Student: What kind of surface does this minibinder cover on its target, a transposase? These are the sequences.

Target: MATDRDAERDAITAAMQRLLDGCPTRSTGALTTLQLAAEAGVKRWVLTHKHVDLKEEFTRRKSEANGIPPAFQHLHARAVDAEAAAQALREDNDRLRERVSVYAQVIHELRTELDRRTDNSTQRSPVRSLPASVT

Starting binder: SPMINYIVDFLLALIYFLMEESGASPEEVDEKLPPNDELVAAAEELYEAYMNGDEEEMKRLFKKYFPDLSDKQVERATRKFKEFMKAFMAQ

Predicted complex (target, then binder):
């Protein structure tokens, strides 16, 4: 029981490292809950219910590897109350969507700036078009 | 696709929630879930149905890939999926 739990956690931790290193052995290599379960050789519910903390650690580590700030950890991502579980998942998805949107906006602005510098050397440093947080 | 991966994770959470609400254990739900490849296919088809505004297709797909859901659960799953996609695609 406790020994089996420890072996499961070790398998998940090792699989997490292989996926993050780009070295899958038993999965497609996509950084998803499905593929973590496949890579670790555990059933999907083991990640979603039994070892939720390891799923959350995987989410955090893949965000750090991509240069994205760590996602907020689930408070109590459990099935005690169906409404609470759905809300936590929705909040996680909202955060990821916002990151993707922000990066898309930044890339667009940088490309537009590069095109303008190619056409014109007009200085714009005192203008509000370059947010301080980008620098 | 990063979008499909998020939909797959959402679908997992949604189906566990609905079936556990009806009394199934997480292990029982897992045994009834389709294989990983079919879950990815479900996410892809549901994404297309959402982008087409085709609610009846979304219901059909939930019943196709998750045949143990009742009609009430399919209605609820479709509503939750639309809420998720709206928030995810939100302006």
């Amino acid at each position: 029981m406790a020994t089996d739990r420890d072996a499961e956690r070790d398998a998940i931790t090792a699989a997490m490292q292989r996926l993050l290193d780009g070295c899958p052995t038993r999965s497609t290599g996509a950084l998803t809950t499905l593929q973590l379960a496949a890579e670790a050789g555990v059933k999907r519910w083991v990640l979603t219910h039994k070892h939720v903390d390891l799923k959350e650690e995987f989410t955090r580590r893949k965000s750090e590897a991509n240069g994205i700030p760590p996602a907020f950890q689930h408070l109590h991502a459990r099935a005690v109350d169906a409404e609470a579980a759905a809300q936590a998942l929705r909040e996680d998805n909202d955060r990821l969507r916002e990151r993707v949107s922000v990066y898309a906006q930044v890339i667009h602005e940088l490309r537009t700036e590069l095109d303008r510098r190619t056409d014109n050397s007009t200085q714009r440093s005192p203008v509000r078009s370059l947010p301080a947080s980008v620098t | 696709s990063p979008m499909i991966n998020y939909i797959v994770d959402f679908l997992l959470a949604l189906i566990y929630f609905l079936m556990e609400e009806s009394g199934a254990s997480p292990e029982e739900v897992d045994e009834k879930l389709p294989p990983n490849d079919e879950l990815v296919a479900a996410a892809e088809e549901l994404y297309e149905a959402y982008m087409n505004g085709d609610e009846e297709e979304m219901k059909r797909l939930f019943k196709k890939y998750f045949p143990d859901l009742s009609d009430k659960q399919v209605e609820r799953a479709t509503r939750k999926f639309k809420e998720f996609m709206k928030a995810f695609m939100a302006q």

Tutor: It covers a largely helical patch where the target's hydrophobic L34 and W45 lie among polar T32, T33 and H49 and positively charged R44. The 91-residue binder meets it with its first three helices and a loop. All structures and binding outcomes here are computed predictions, not measurements. Each trial is compared with the baseline, the best design so far.

Student: The first trial makes Y47->K in the binder's third helix. What happens?

Tutor: Predicted binding is essentially unchanged, so the starting design remains the baseline. The binder's pose shifts, but neither the aromatic tyrosine nor the charged lysine keeps in contact with the target.

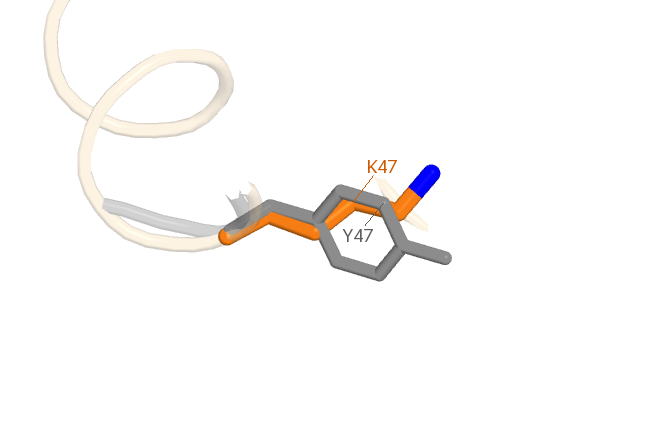
Binder mutation Y47->K, with the old side chain gray and the new one orange; target residues, blue in close-ups, are too distant to appear here. Here and below, any dashes link polar atoms that lie close in one sampled model; a bond that most other predictions lack is treated as absent in the text.

Student: What about N36->Y, in the same helix?

Tutor: It is predicted to weaken binding. N36 rests against the target's L34 and hydrogen-bonds to its R44, whereas the tyrosine variant cannot be placed reliably. The ring may be too bulky for that space.

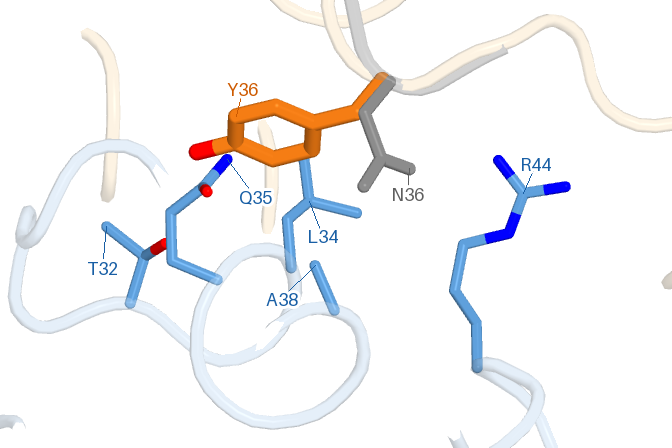
Binder N36->Y overlaid on the earlier pose, with target L34, Q35 and R44.

Student: How does D30->L in the second helix fare?

Tutor: Predicted binding is reduced. D30 forms a salt bridge and a backbone hydrogen bond with target R44 and lies against target W45. The leucine variant's pose is uncertain, but an uncharged side chain cannot make that salt bridge, which is a likely cause.

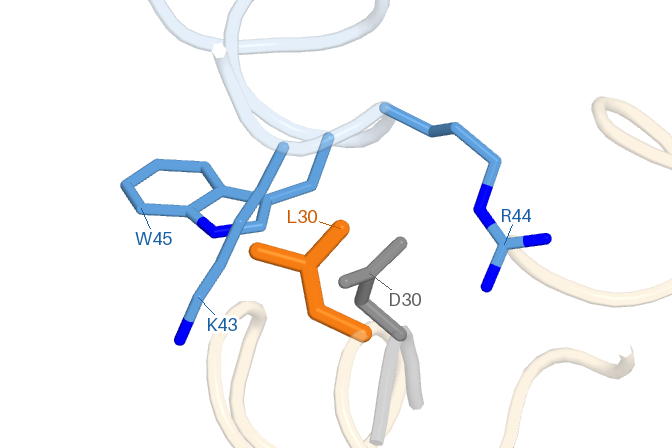
Binder D30->L overlaid on the earlier pose, with target K43, R44 and W45.

Student: And D9->S in the first helix?

Tutor: It underperforms in silico. D9 hydrogen-bonds to target T33, and with serine no dependable arrangement of the complex emerges. Serine can form hydrogen bonds too, but may lack the reach or charge needed here.

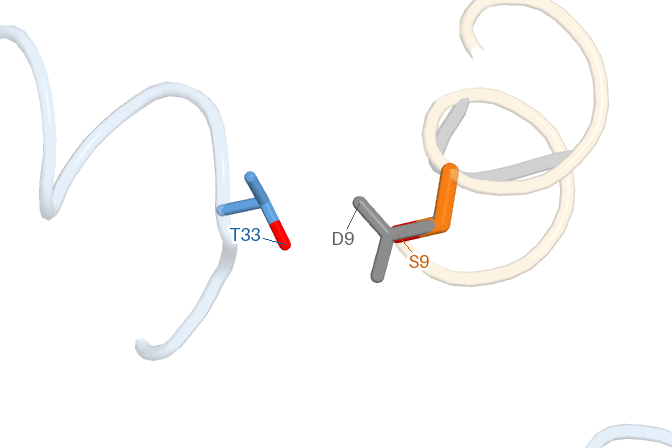
Binder D9->S overlaid on the earlier pose, with target T33.

Student: What does E83->F do in the binder's fifth helix?

Tutor: Predicted affinity is about the same, and the mutation is not kept. The glutamate has no lasting partner on the target, while phenylalanine touches target A79 and A82. In the shifted pose, binder Y6 meets target I68 and binder Y16 meets target T48. However, binder R79 approaches target R90, and repulsion between them may cancel those gains.

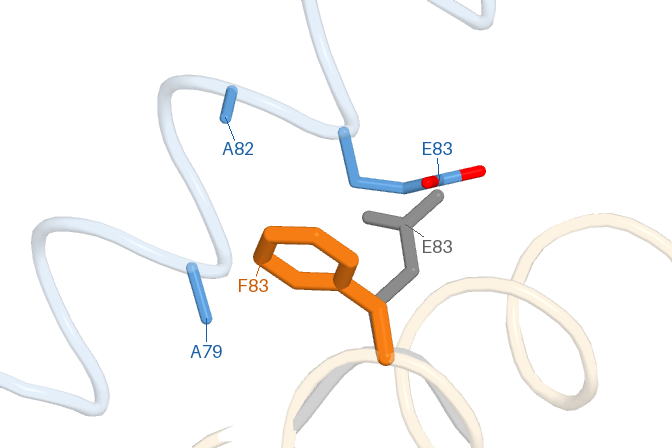
Binder E83->F with the target's A79, A82 and E83.

Student: What comes of F17->A in the first helix?

Tutor: Predicted binding is greatly improved, and this becomes the baseline. Neither residue makes steady contact with the target, so the effect appears indirect. The binder settles differently, bringing its Y6 against target I68, its V8 against target T32 and its Y16 against target T48. Removing the large ring may let the first helix seat better.

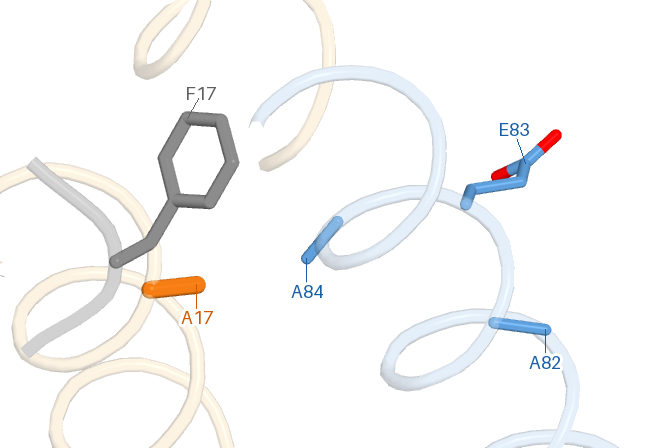
Binder F17->A with target A82, E83 and A84.

Student: With A17 carried forward, how does D9->E compare?

Tutor: Predicted affinity is lower. In this baseline, D9 hydrogen-bonds to the backbone and side chain of target T33 and forms a salt bridge with target K62. Glutamate keeps the hydrogen bonds but loses the bridge. The pose moves, and although binder E27 pairs with target K43, binder Y6, V8 and F88 part from target I68, T32 and F72, respectively. Since the charge is the same, the extra length probably spoils the fit.

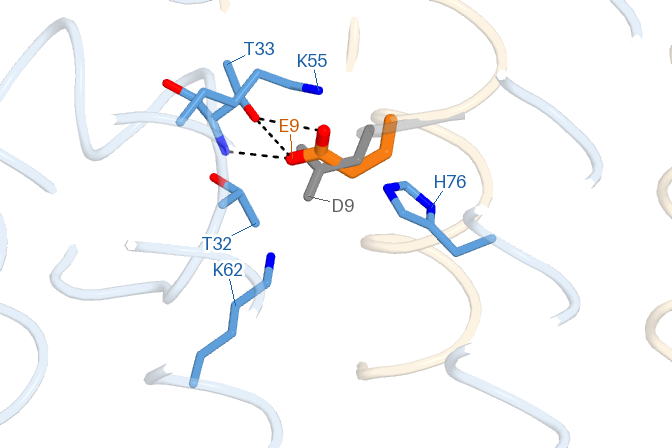
Binder D9->E with target T32, T33, K55 and K62.

Student: What about reversing a charge in the fifth helix with E83->K?

Tutor: That is predicted to weaken binding. Neither glutamate nor lysine engages the target consistently, so the contacts do not explain the loss.

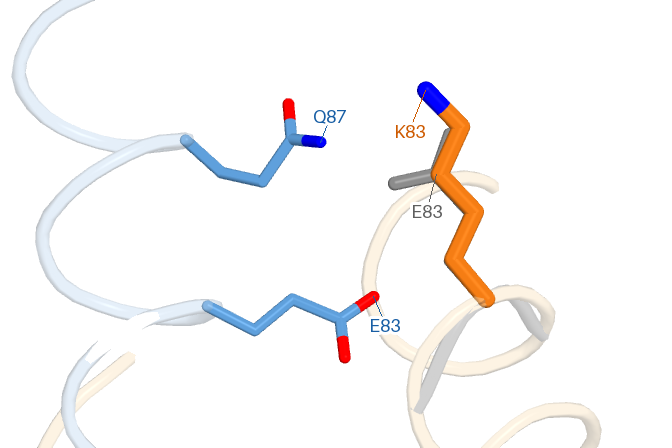
Binder E83->K with the target's E83 and Q87.

Student: What does A13->D bring to the first helix?

Tutor: It outperforms the baseline in silico and is kept alongside A17. Alanine has no stable target contact, while aspartate forms a salt bridge with target K55. The pose adjusts, and binder D9 also comes against target T32. Giving that positive lysine an acidic partner plausibly accounts for the gain.

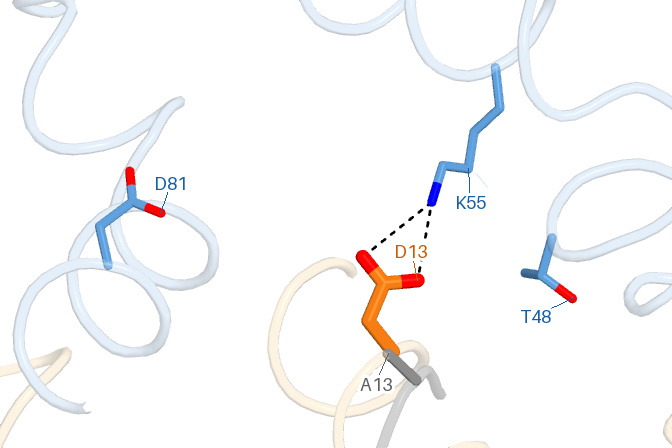
Binder A13->D with target T48, K55 and D81.

Student: And S22->A, farther along that helix?

Tutor: Predicted binding is reduced. Position 22 has no regular contact with the target in either form, although the pose shifts and binder L33 now touches target R44. The serine hydroxyl might matter within the binder, but the interface offers no clear reason.

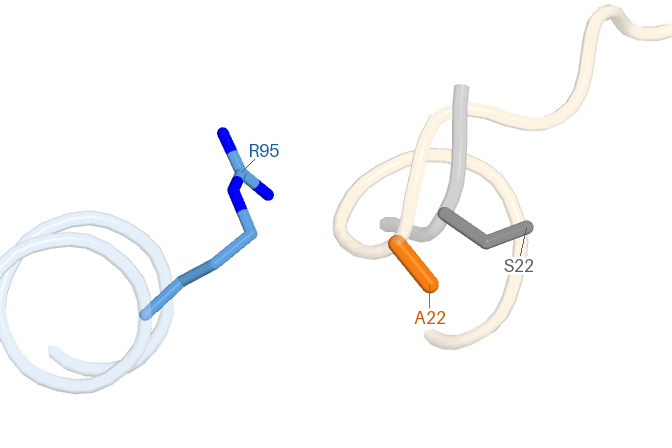
Binder S22->A with target R95.

Student: How does K32->L in the second helix turn out?

Tutor: It underperforms in silico. It trades a charged side chain for a hydrophobic one, but neither holds on to the target, leaving the cause unclear.

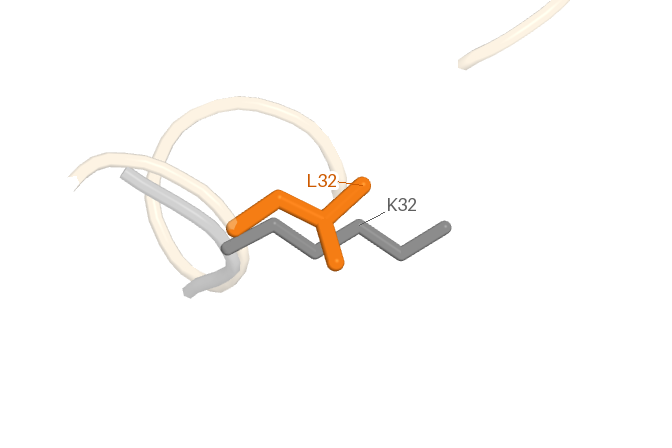
Binder K32->L, with no target residue near enough to draw.

Student: What is the effect of E20->Y in the first helix?

Tutor: Predicted affinity drops. Glutamate and tyrosine both lie against target H49 and hydrogen-bond to it. The pose changes, and binder N36 even adds a hydrogen bond to the backbone of target L34. These contacts do not account for the decline, which shows that keeping the same partner does not make side chains interchangeable.

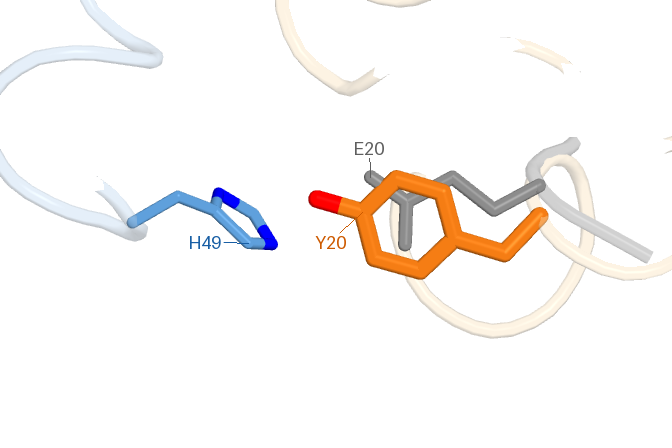
Binder E20->Y with target H49.

Student: What happens with N36->D in the third helix?

Tutor: Predicted binding is sharply reduced. Aspartate still rests on target L34, and the hydrogen bond to target R44 becomes a salt bridge. That sounds favorable, but binder D30 already pairs with R44. Another acid may crowd negative charge there, or be costly to strip of water beside a leucine. Together with the tyrosine result, this suggests the site prefers a small, neutral, polar residue.

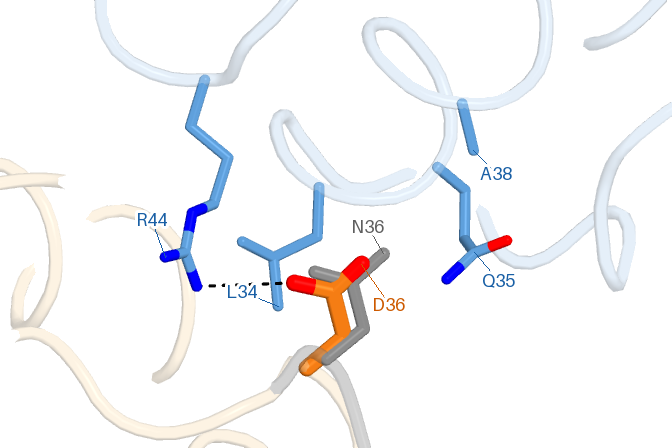
Binder N36->D with target L34, Q35, A38 and R44.

Student: Y47->K comes up again, now on the baseline containing D13 and A17. What is the outcome?

Tutor: This time it is predicted to strengthen binding, and K47 joins the baseline. Again, neither side chain has a persistent target contact, so there is no direct explanation. A mutation that is neutral in one background can help in another.

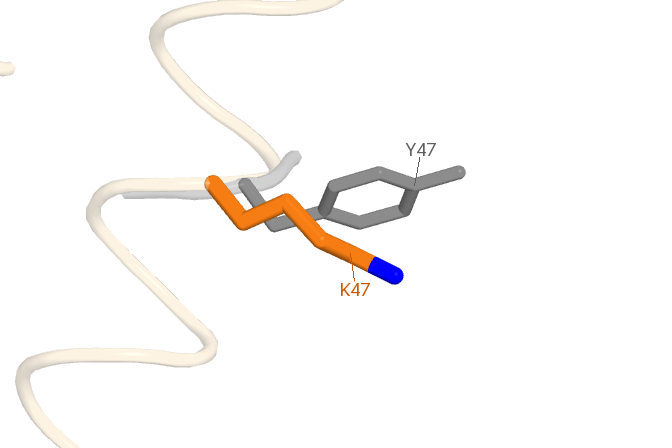
Binder Y47->K, with no target residue within drawing distance.

Student: From that baseline, how does F10->L in the first helix do?

Tutor: Predicted affinity is lower. Neither residue is in steady touch with the target. The smaller leucine may support the binder's own packing less well, though the interface contacts cannot settle that.

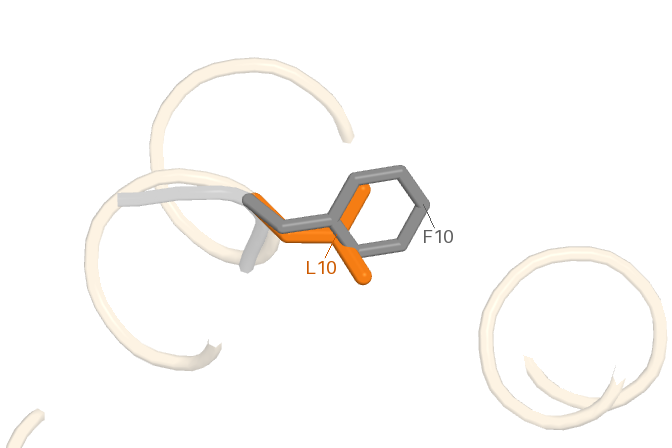
Binder F10->L, with no target residue close enough to show.

Student: And N5->M, near the start of that helix?

Tutor: It is predicted to weaken binding. Methionine sits against target L31 and T32 just as asparagine does. With the partners unchanged, a tentative reading is that a long, nonpolar side chain suits this target loop less than a short, polar one.

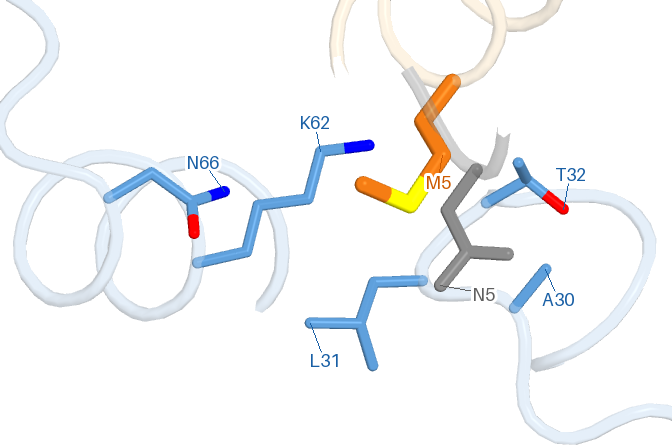
Binder N5->M with target A30, L31 and T32.

Student: What about N5->D at the same position?

Tutor: Predicted binding is about level, so N5 stays. Aspartate preserves the contacts with target L31 and T32, although binder Y6 loses its hydrogen bond to the backbone of target S63. Its resemblance to asparagine in size and polarity may be why it is tolerated.

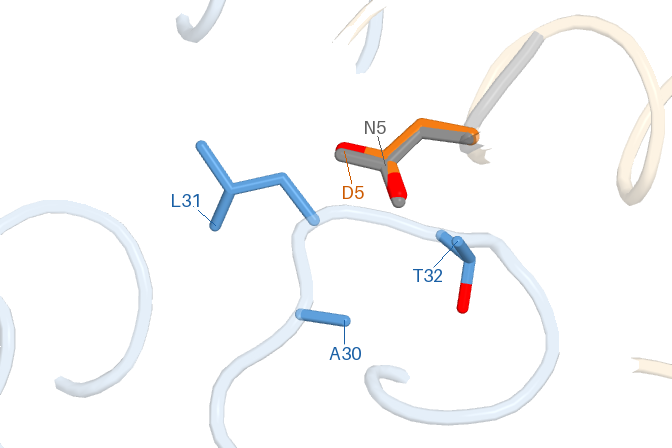
Binder N5->D with target A30, L31 and T32.

Student: What follows from P2->G at the tip of the first helix?

Tutor: It underperforms in silico. Proline only grazes target N66. Glycine gives up that contact, and binder Y6 again loses its bond to the target's S63 backbone. That bond also disappears with N5->D at no evident cost, so added flexibility at the start of the helix may be the better explanation.

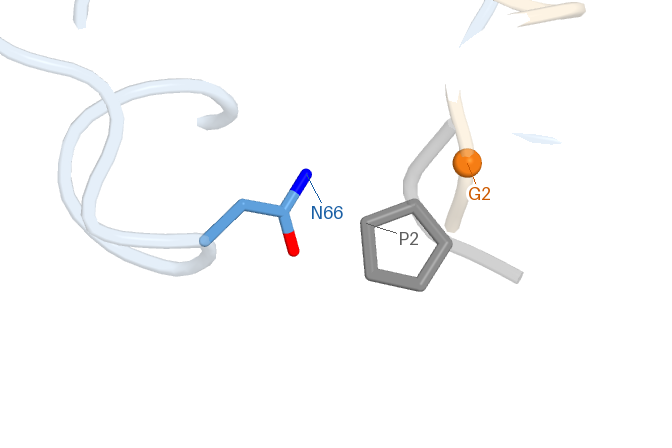
Binder P2->G with target N66.

Student: How does D30->Q in the second helix compare?

Tutor: Predicted affinity is far lower. Glutamine lies against target K43 and W45 but loses aspartate's salt bridge and backbone hydrogen bond with target R44. As the pose shifts, binder N5 leaves target L31, and binder Y6 loses its contacts with target K62 and the S63 backbone. New contacts from binder S1 to target D81 and from binder P2 to target A77 and V80 do not appear to compensate. Both leucine and glutamine remove the negative charge, which points to the R44 pairing as an anchor.

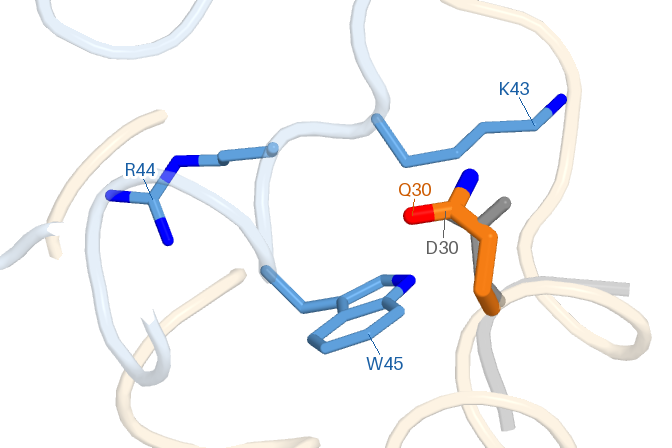
Binder D30->Q with target K43, R44 and W45.

Student: Which design is best overall?

Tutor: The one carrying F17->A, A13->D and Y47->K. Its predicted binding is much improved over the start, and its interface is modelled with confidence.

Final binder: SPMINYIVDFLLDLIYALMEESGASPEEVDEKLPPNDELVAAAEELKEAYMNGDEEEMKRLFKKYFPDLSDKQVERATRKFKEFMKAFMAQ

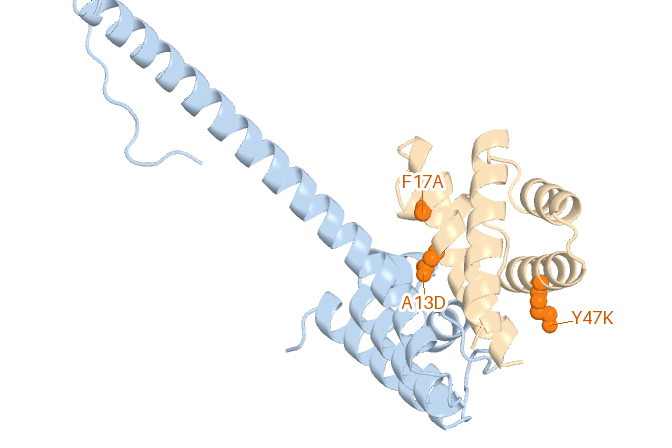
The final complex, with the target pale blue, the binder pale orange and the side chains that differ from the start as orange spheres.

Student: So what does this target want from a binder?

Tutor: The predictions favor short acidic side chains facing its positive charges: binder D30 at target R44, D13 at target K55, and D9 at target K62, where it also bonds to T33. They favor a neutral asparagine at binder position 36, beside target L34 and R44, and a short polar residue at position 5.

Hydrophobic and aromatic residues supply much of the remaining modelled interface, though these trials do not vary them. Binder V8, L12 and L39 gather around target L34, binder Y16 and P26 cover target W45 and H49, and binder F84 and F88 meet target F72. Binder Y6 lies against target I68 while hydrogen-bonding to target S63 and N66. Outside the direct contacts, the predictions favor a small alanine at binder position 17 and, with D13 and A17 present, lysine at 47.

In the binder, they argue against neutralizing D30, shortening or lengthening D9, putting an acid or a large ring at 36, and replacing E20 with tyrosine. They also favor keeping P2, F10, S22, K32 and E83, where a substitution can reduce predicted binding despite little or no contact with the target.